The target is the PDZ domain of human PDZ and LIM domain protein 3. Its site is a groove between a strand and a helix, with a loop at one end, hydrophobic residues inside and arginines along the strand's edge.

Target sequence: MPQTVILPGPAPWGFRLSGGIDFNQPLVITRITPGSKAAAANLCPGDVILAIDGFGTESMTHADAQDRIKAAAHQLCLKIDRGE

The binder is a nanobody, numbered sequentially along its chain rather than by an antibody scheme.

Starting sequence: QVQLVESGGGSVQAGGSLRLSCAASGSFSGFVYTAWFRQAPGKGREGVAVIGYSVEYRDAVKGRFTISQDNAKNTLYLQMNSLKPEDTAMYYCAASRESDVNDSGLEPEGYDYWGQGTQVTVSS

Backbone model:
């Protein structure tokens, strides 16, 4: 089931991502920095990012996703699918 | 797995030019960051130029070096003009399939794929 995860602002968030429509791959969280806001929110490597602050990711390039994440100020809201 | 192989290094007088190439055994189109790093004797490995979220250069090389990538040939290039003796270093090709929005890509810790290096020596 998709989940909504909210990271309190400000950045940094503490995760790395791969993918995007320009790579013909889903946007996926690949690493979580220990002790970070992402870690405290239970984000995990392998989580597929379905939306960033309410914007669906299916048509986002990698750079589009970075733009949306950089635009988050007071919080970052991610919709994720853990696949299991 | 992807292997990276650099070429094009050599010795040149100050003011000269060299063009480095990095061939990938797989496709460069699968990497979100591709970059050149360098390491002078007794120093740490430092980022020189990156193709990632944007094209970024180390301040010391801005206006002299140009990074480019030809995905059809699976090759990353570094055109180095107006070379100075302080550019003498081993130059490394690097790549990553992932990014962190708070990282310019000039730090070596963000990269999982590395070439063997090619030596550039600039004499006065």
């Amino acid at each position: 089931m998709p989940q909504t995860v909210i990271l309190p602002g400000p950045a940094p968030w503490g995760f790395r991502l791969s993918g995007g429509i320009d790579f013909n791959q889903p946007l996926v969280i690949t690493r979580i920095t220990p002790g970070s806001k992402a870690a405290a929110a239970n984000l995990c490597p392998g989580d597929v990012i379905l939306a960033i602050d309410g914007f669906g990711t299916e048509s986002m390039t990698h750079a589009d996703a970075q733009d949306r994440i950089k635009a988050a100020a007071h919080q970052l809201c991610l919709k994720i699918d853990r696949g299991e | 797995q992807v292997q990276l192989v650099e070429s094009g290094g050599g010795s040149v007088q100050a003011g000269g030019s060299l063009r480095l190439s990095c061939a990938a055994s797989g496709s460069f189109s699968g990497f979100v960051y591709t970059a050149w790093f360098r390491q002078a004797p007794g120093k740490g490995r430092e980022g020189v130029a990156v193709i990632g979220y944007s094209v970024e250069y180390r301040d010391a090389v801005k206006g002299r070096f140009t990074i480019s990538q030809d995905n059809a040939k699976n090759t990353l290039y570094l055109q180095m003009n107006s070379l100075k003796p302080e550019d003498t270093a081993m130059y490394y090709c690097a790549a990553s399939r992932e990014s962190d929005v708070n990282d310019s890509g000039l730090e070596p810790e963000g990269y999982d794929y590395w070439g063997q290096g090619t030596q550039v020596t600039v004499s006065s």

At the start, the binder's CDR3 lies in the groove, pairing with the backbone of target Leu17 and forming salt bridges with target Arg16 and Arg31. CDR1 rests against target Phe23 and His62, and CDR2 against the helix. Every structure and outcome here comes from computation, not laboratory measurement. Mutations are always in the binder, and each variant is compared with the working design, the best so far.

The first variant changes phenylalanine 31 to serine, serine 99 to glycine and valine 101 to isoleucine. Phe31 grazes target Phe23, Ser99 pairs with Leu17 and hydrogen bonds to His62 and Gln66, and Val101 packs against Gln66, Ile69 and Lys70. The variant is predicted to bind far worse, with no reliable placement on the target. Losing the serine hydroxyl and loosening the backbone could be responsible, but the mutations cannot be separated.

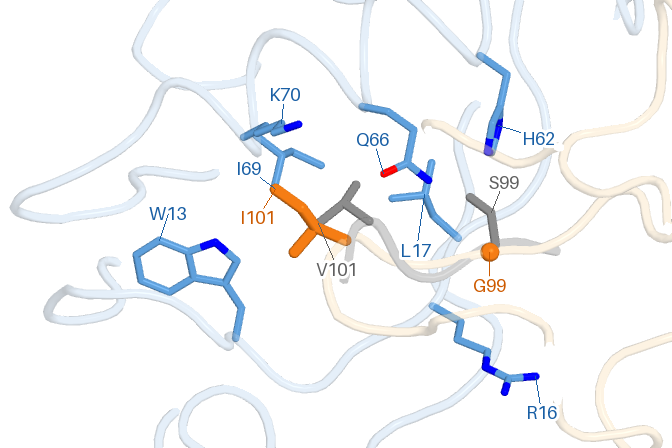
Serine 99 to glycine and valine 101 to isoleucine near target Leu17, His62, Gln66 and Ile69, with old side chains gray, new ones orange and target residues blue. Throughout, dashed lines are the polar contacts of just the one model drawn; some don't hold up in repeat predictions, and the text doesn't count them.

Glycine 110 to valine alters a CDR3 residue whose backbone hydrogen bonds to target Arg16. This is predicted to be damaging. Val110 only brushes the arginine, and although binder Glu109 picks up a backbone bond to it, Glu98 loses one. A branched side chain may disfavor the loop shape that glycine allows.

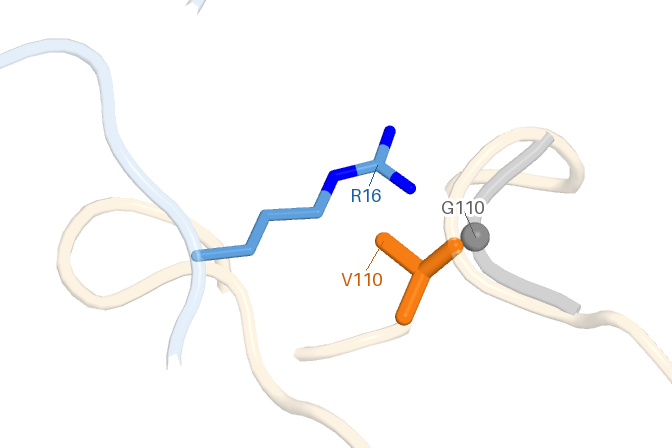
Glycine 110 to valine beside target Arg16.

Asparagine 102 to aspartate changes a residue resting on target Pro12. The variant is predicted to bind better and becomes the working design. Asp102 hydrogen bonds to the backbone of target Trp13 and Gly14, while binder Val101 shifts to pack on Trp13 and pair with the backbone of Phe15. PDZ domains typically hold a peptide's terminal carboxylate in this loop, and the aspartate probably mimics it.

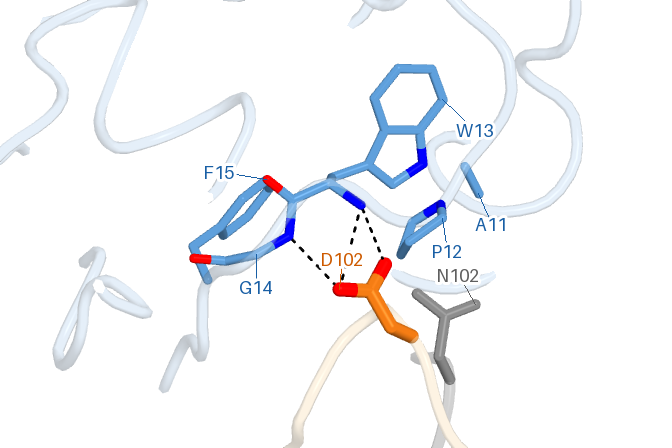
Asparagine 102 to aspartate at target Pro12, Trp13 and Gly14.

Next comes valine 101 to isoleucine alone, where the valine now sits among target Trp13, Phe15, Leu17 and Ile69. The mutation is predicted to be advantageous and is kept. Ile101 preserves the backbone pairing and trades contact with Leu17 for Gln66. Its extra carbon likely fills the hydrophobic pocket more fully.

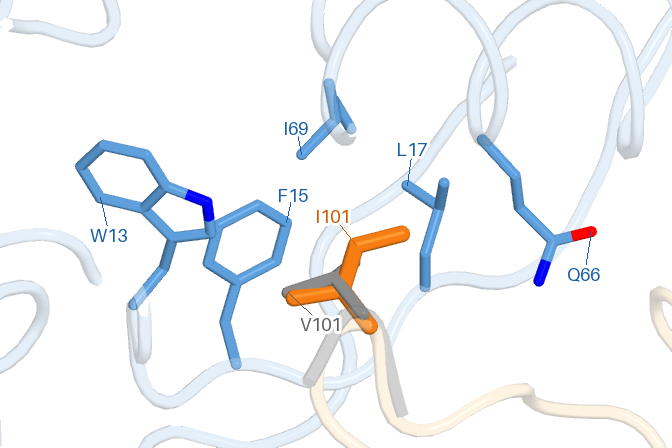
Valine 101 to isoleucine among target Trp13, Phe15, Leu17, Gln66 and Ile69.

Tyrosine 53 to phenylalanine, serine 99 to phenylalanine and tyrosine 111 to proline are made together. Tyr53 lies on the target helix and hydrogen bonds to Asp67, Ser99 bonds to His62 and Gln66, and Tyr111 skims Arg16. Predicted binding is much worse. Phe99 still pairs with Leu17, but neither phenylalanine can make the old side-chain hydrogen bonds, and Pro111 has no lasting contact. The missing hydroxyls are plausible causes, though proline may also distort CDR3.

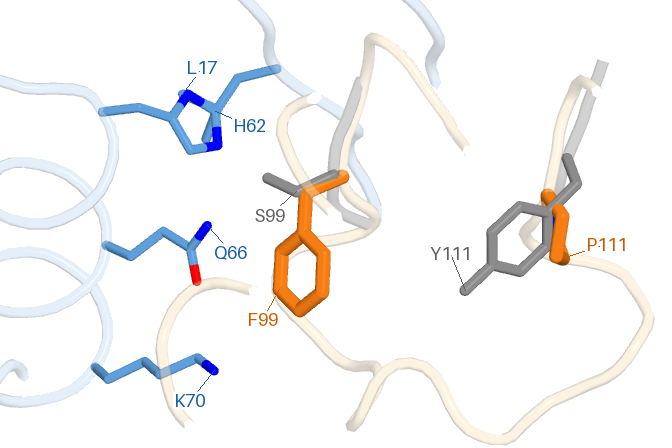
Serine 99 to phenylalanine and tyrosine 111 to proline, shown with target Leu17, His62, Gln66 and Lys70.

Another variant combines serine 29 to valine, glycine 30 to tyrosine and glycine 110 to arginine. The CDR1 pair lightly touches target Phe23, and Gly110 bonds to Arg16 through its backbone. The set is predicted to be damaging. CDR1 contact stays faint, while Arg110 puts a positive charge near Arg16. Repulsion or the loss of glycine may outweigh a new salt bridge from binder Asp100 to that arginine.

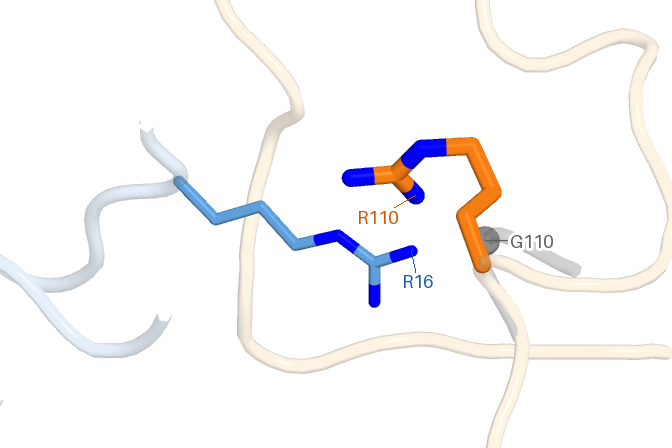
Glycine 110 to arginine beside target Arg16.

Serine 29 to threonine, arginine 97 to asparagine and isoleucine 101 to methionine follow. Ser29 grazes target Phe23, Arg97 grazes Leu17 and Ser18, and Ile101 occupies the pocket. This variant is predicted to bind worse. The light contacts persist, and Met101 reaches Leu17 but leaves Trp13. A flexible, unbranched chain may fit less snugly, although its effect is not isolated.

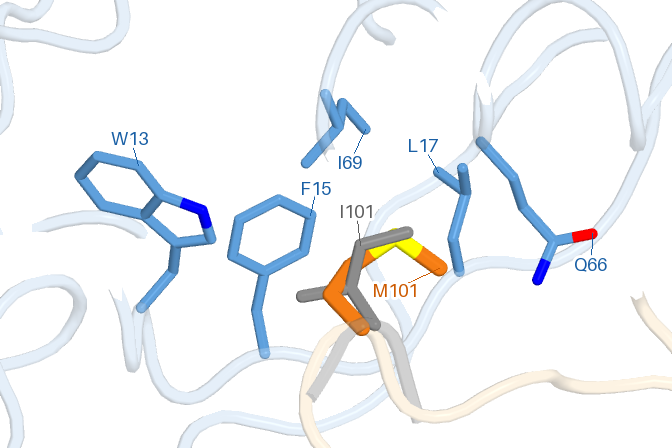
Isoleucine 101 to methionine among target Trp13, Phe15, Leu17, Gln66 and Ile69.

Glycine 30 to asparagine, tyrosine 33 to leucine and tyrosine 53 to tryptophan affect, respectively, a faint contact with target Phe23, another with Gln66, and the hydrogen bond to Asp67. Together they are predicted to be damaging. Asn30 remains peripheral, Leu33 loses touch with the target, and Trp53 packs on the helix without reaching Asp67. Either tyrosine's loss could contribute.

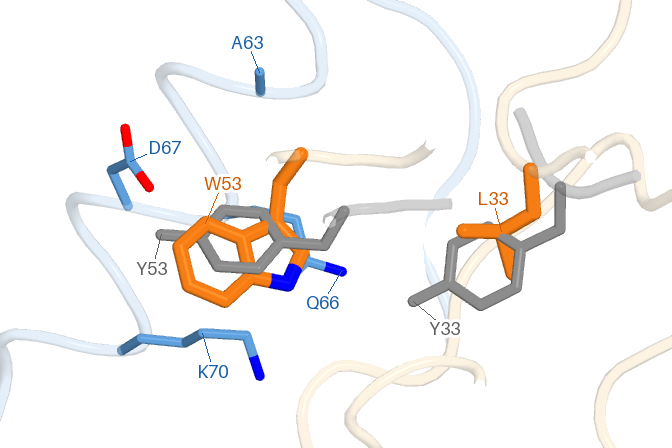
Tyrosine 53 to tryptophan and tyrosine 33 to leucine near target Ala63, Gln66, Asp67 and Lys70.

The next variant carries tyrosine 53 to arginine, glutamate 98 to valine, aspartate 100 to threonine and aspartate 102 to tyrosine. Tyr53 bonds to target Asp67, Glu98 forms a salt bridge with Arg16, Asp100 packs on that arginine, and Asp102 holds the loop backbone. It is predicted to bind far worse, and no dependable complex emerges. Stripping these acids from CDR3 probably removes both charge pairing and the loop anchor.

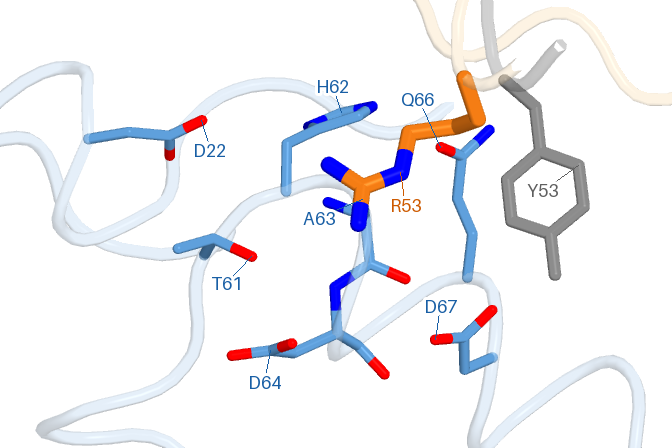
Tyrosine 53 to arginine, overlaid on the working design's pose, near target Ala63, Asp64, Gln66 and Asp67.

Glutamate 98 to phenylalanine replaces the residue that pairs with target Arg16 and hydrogen bonds to Thr30. This single mutation is predicted to be severely damaging. The ring packs on Arg16, Ser18 and Thr30 but makes neither polar interaction, and binder Tyr53 and Ile101 lose contacts with Lys70. Packing apparently cannot substitute for a carboxylate on this basic edge.

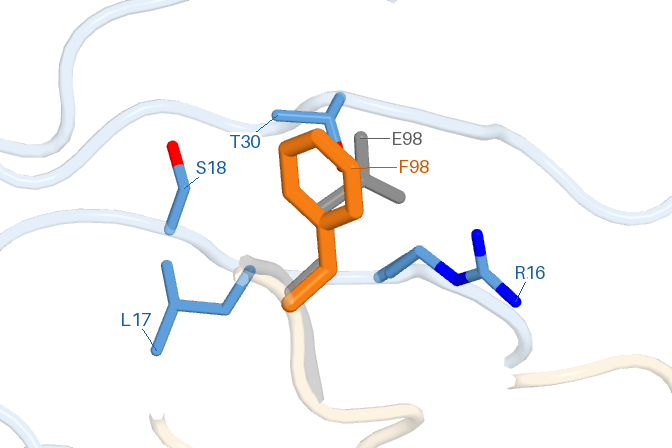
Glutamate 98 to phenylalanine near target Arg16, Ser18 and Thr30.

Tyrosine 53 to tryptophan is then made alone, where the tyrosine packs on target Gln66, Asp67 and Lys70 and bonds to Asp67. Predicted binding is worse. Trp53 retains Gln66 and Lys70 but loses Asp67, suggesting that a larger ring does not make up for that polar contact.

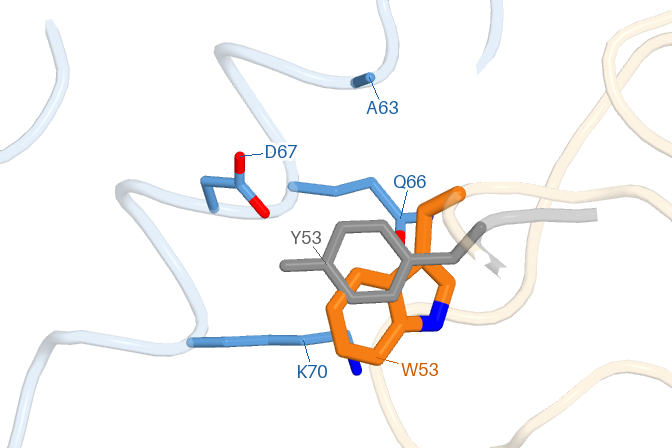
Tyrosine 53 to tryptophan beside target Gln66, Asp67 and Lys70.

Tyrosine 53 to phenylalanine removes only the hydroxyl from the same helix contact. The variant is predicted to bind worse. Phe53 touches just target Ala63, and binder Ile101 loses its backbone bond to Lys70. In this working design, the hydroxyl seems to help position the ring.

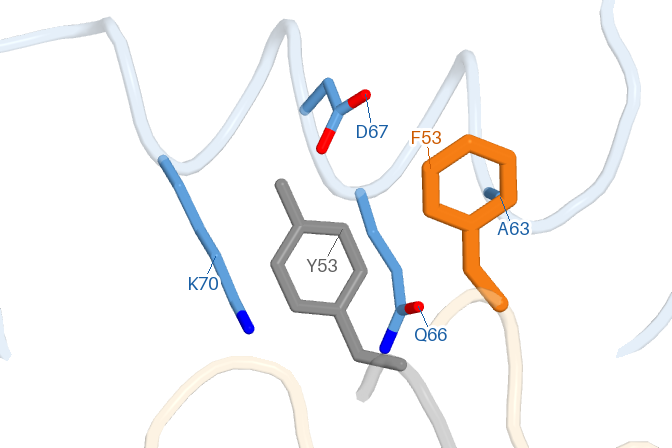
Tyrosine 53 to phenylalanine beside target Ala63, Gln66, Asp67 and Lys70.

Glycine 30 to serine, serine 96 to threonine and aspartate 103 to leucine come next. Gly30 skims target Phe23, Ser96 skims Arg16, and Asp103 no longer has a stable partner. The combination is predicted to be advantageous, and all of it is carried forward. Ser30 stays peripheral, Thr96 makes no lasting contact and Leu103 brushes Lys70. Elsewhere, binder Asp100 and Asp112 gain salt bridges with Arg16, while Tyr53 gives up Asp67 and Gln66 for Ala63. The benefit may come indirectly from better charge pairing, and the Asp67 bond appears dispensable in this arrangement.

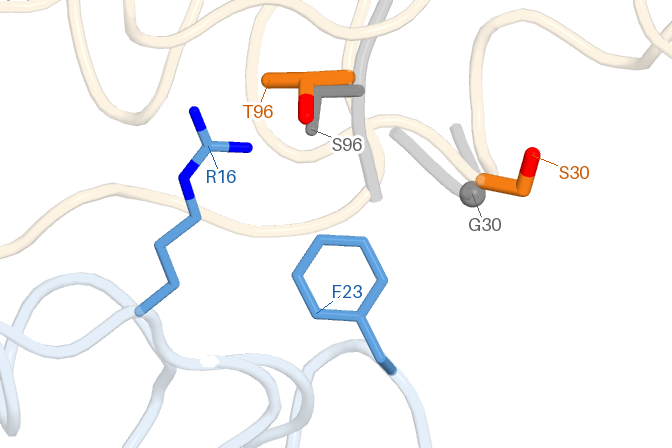
Glycine 30 to serine and serine 96 to threonine, shown with target Arg16 and Phe23.

Isoleucine 101 to tyrosine changes the residue enclosed by target Trp13, Phe15, Gln66 and Ile69. The result is predicted to bind much worse. Tyr101 lies against Ala11, Trp13 and Lys70 instead, and the backbone pairing with Phe15 disappears. The ring is probably too large for the pocket.

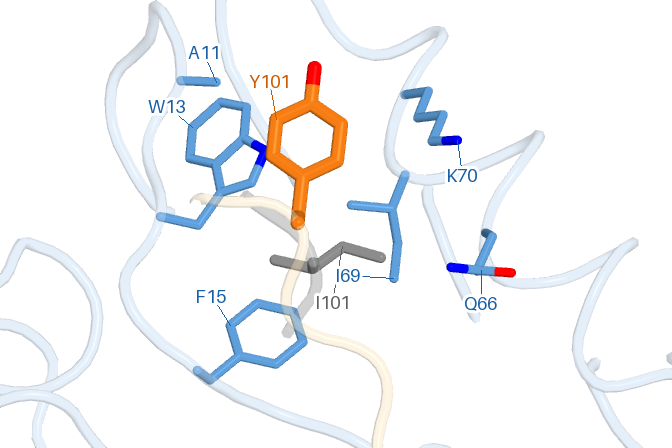
Isoleucine 101 to tyrosine near target Ala11, Trp13, Phe15, Ile69 and Lys70.

Serine 30 to phenylalanine enlarges a residue at the fringe of target Phe23. It is predicted to be tolerated, with essentially no change, and the working design keeps serine. Phe30 also only grazes Phe23, so the rings seem poorly placed to stack.

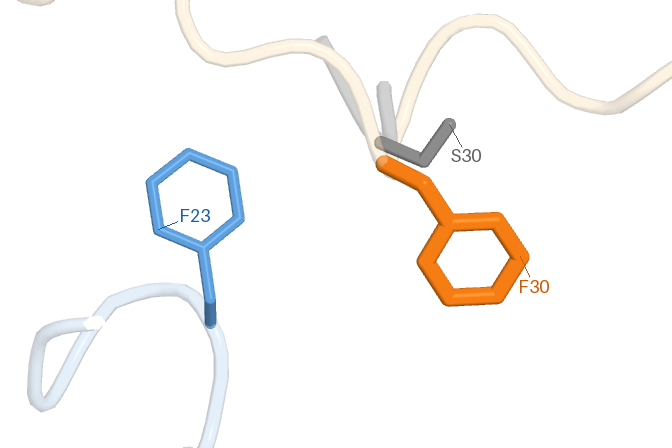
Serine 30 to phenylalanine near target Phe23.

Glutamate 98 to leucine, serine 99 to leucine, aspartate 100 to tryptophan and aspartate 112 to tyrosine are introduced together. The acids form salt bridges with target Arg16, Glu98 and Asp112 also reach Arg31, and Ser99 bonds to His62 and Gln66. The set is predicted to be highly damaging and yields no trustworthy binding geometry. Hydrophobic side chains likely leave these charged and polar groups without partners.

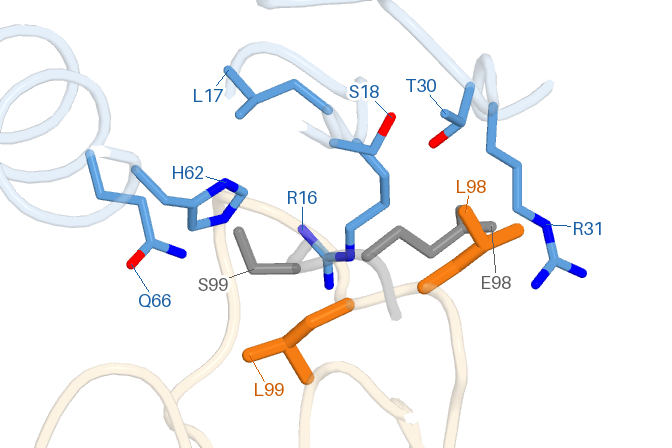
Serine 99 to leucine and glutamate 98 to leucine near target Arg16, Thr30, Arg31, His62 and Gln66.

Phenylalanine 28 to leucine, tyrosine 53 to histidine, glycine 105 to proline and glutamate 107 to lysine form another variant. Of the old residues, only Tyr53 has a steady contact, with target Ala63. This variant is predicted to bind better and becomes the working design. His53 likewise packs on Ala63 and the others remain off the interface, so the contacts do not explain the gain.

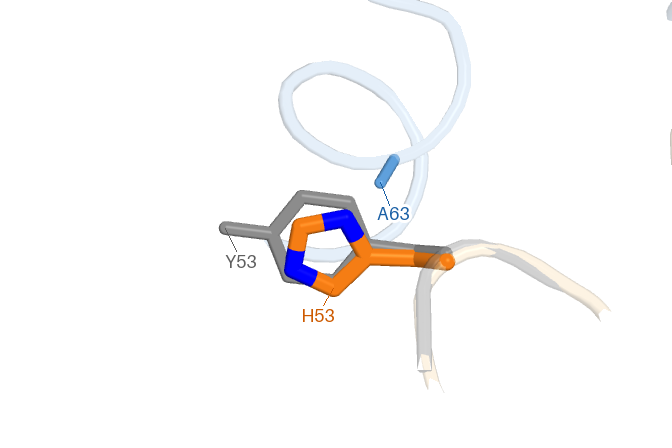
Tyrosine 53 to histidine beside target Ala63.

That variant is the best overall, with a confidently modelled interface, and is predicted to bind far better than the start. It carries Leu28, Ser30, His53, Thr96, Ile101, Asp102, Leu103, Pro105 and Lys107.

Final sequence: QVQLVESGGGSVQAGGSLRLSCAASGSLSSFVYTAWFRQAPGKGREGVAVIGHSVEYRDAVKGRFTISQDNAKNTLYLQMNSLKPEDTAMYYCAATRESDIDLSPLKPEGYDYWGQGTQVTVSS

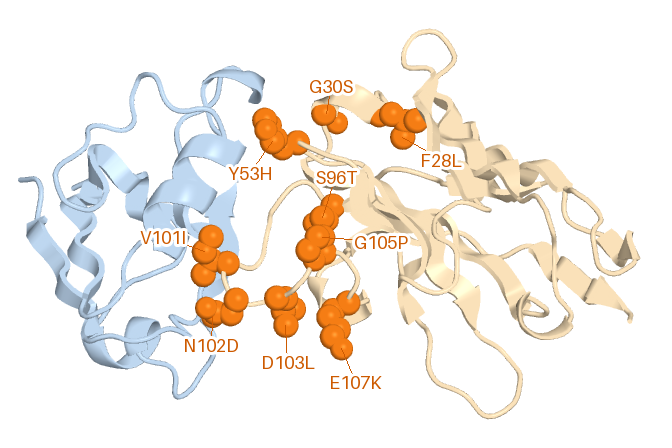
The final complex, with the target pale blue, the binder pale orange and side chains that differ from the start as orange spheres.

For this target, the predictions favor a CDR3 that lies in the groove like a peptide, pairing with the backbone of target Leu17 and Phe15. Single mutations support aspartate at binder position 102 for the Trp13 and Gly14 backbone, isoleucine at 101 for the hydrophobic pocket, and glutamate at 98 for Thr30 and the arginines. With less direct evidence, they favor serine at 99 for His62 and Gln66, and acids at 100 and 112 facing Arg16 and Arg31. Position 110 does best as glycine, position 30 is permissive, and the helix contact at 53 depends on context, with histidine in the best design. The predictions argue against tyrosine in the pocket, hydrophobic replacements for the polar residues at 98, 99 and 100, and probably positive charge beside target Arg16.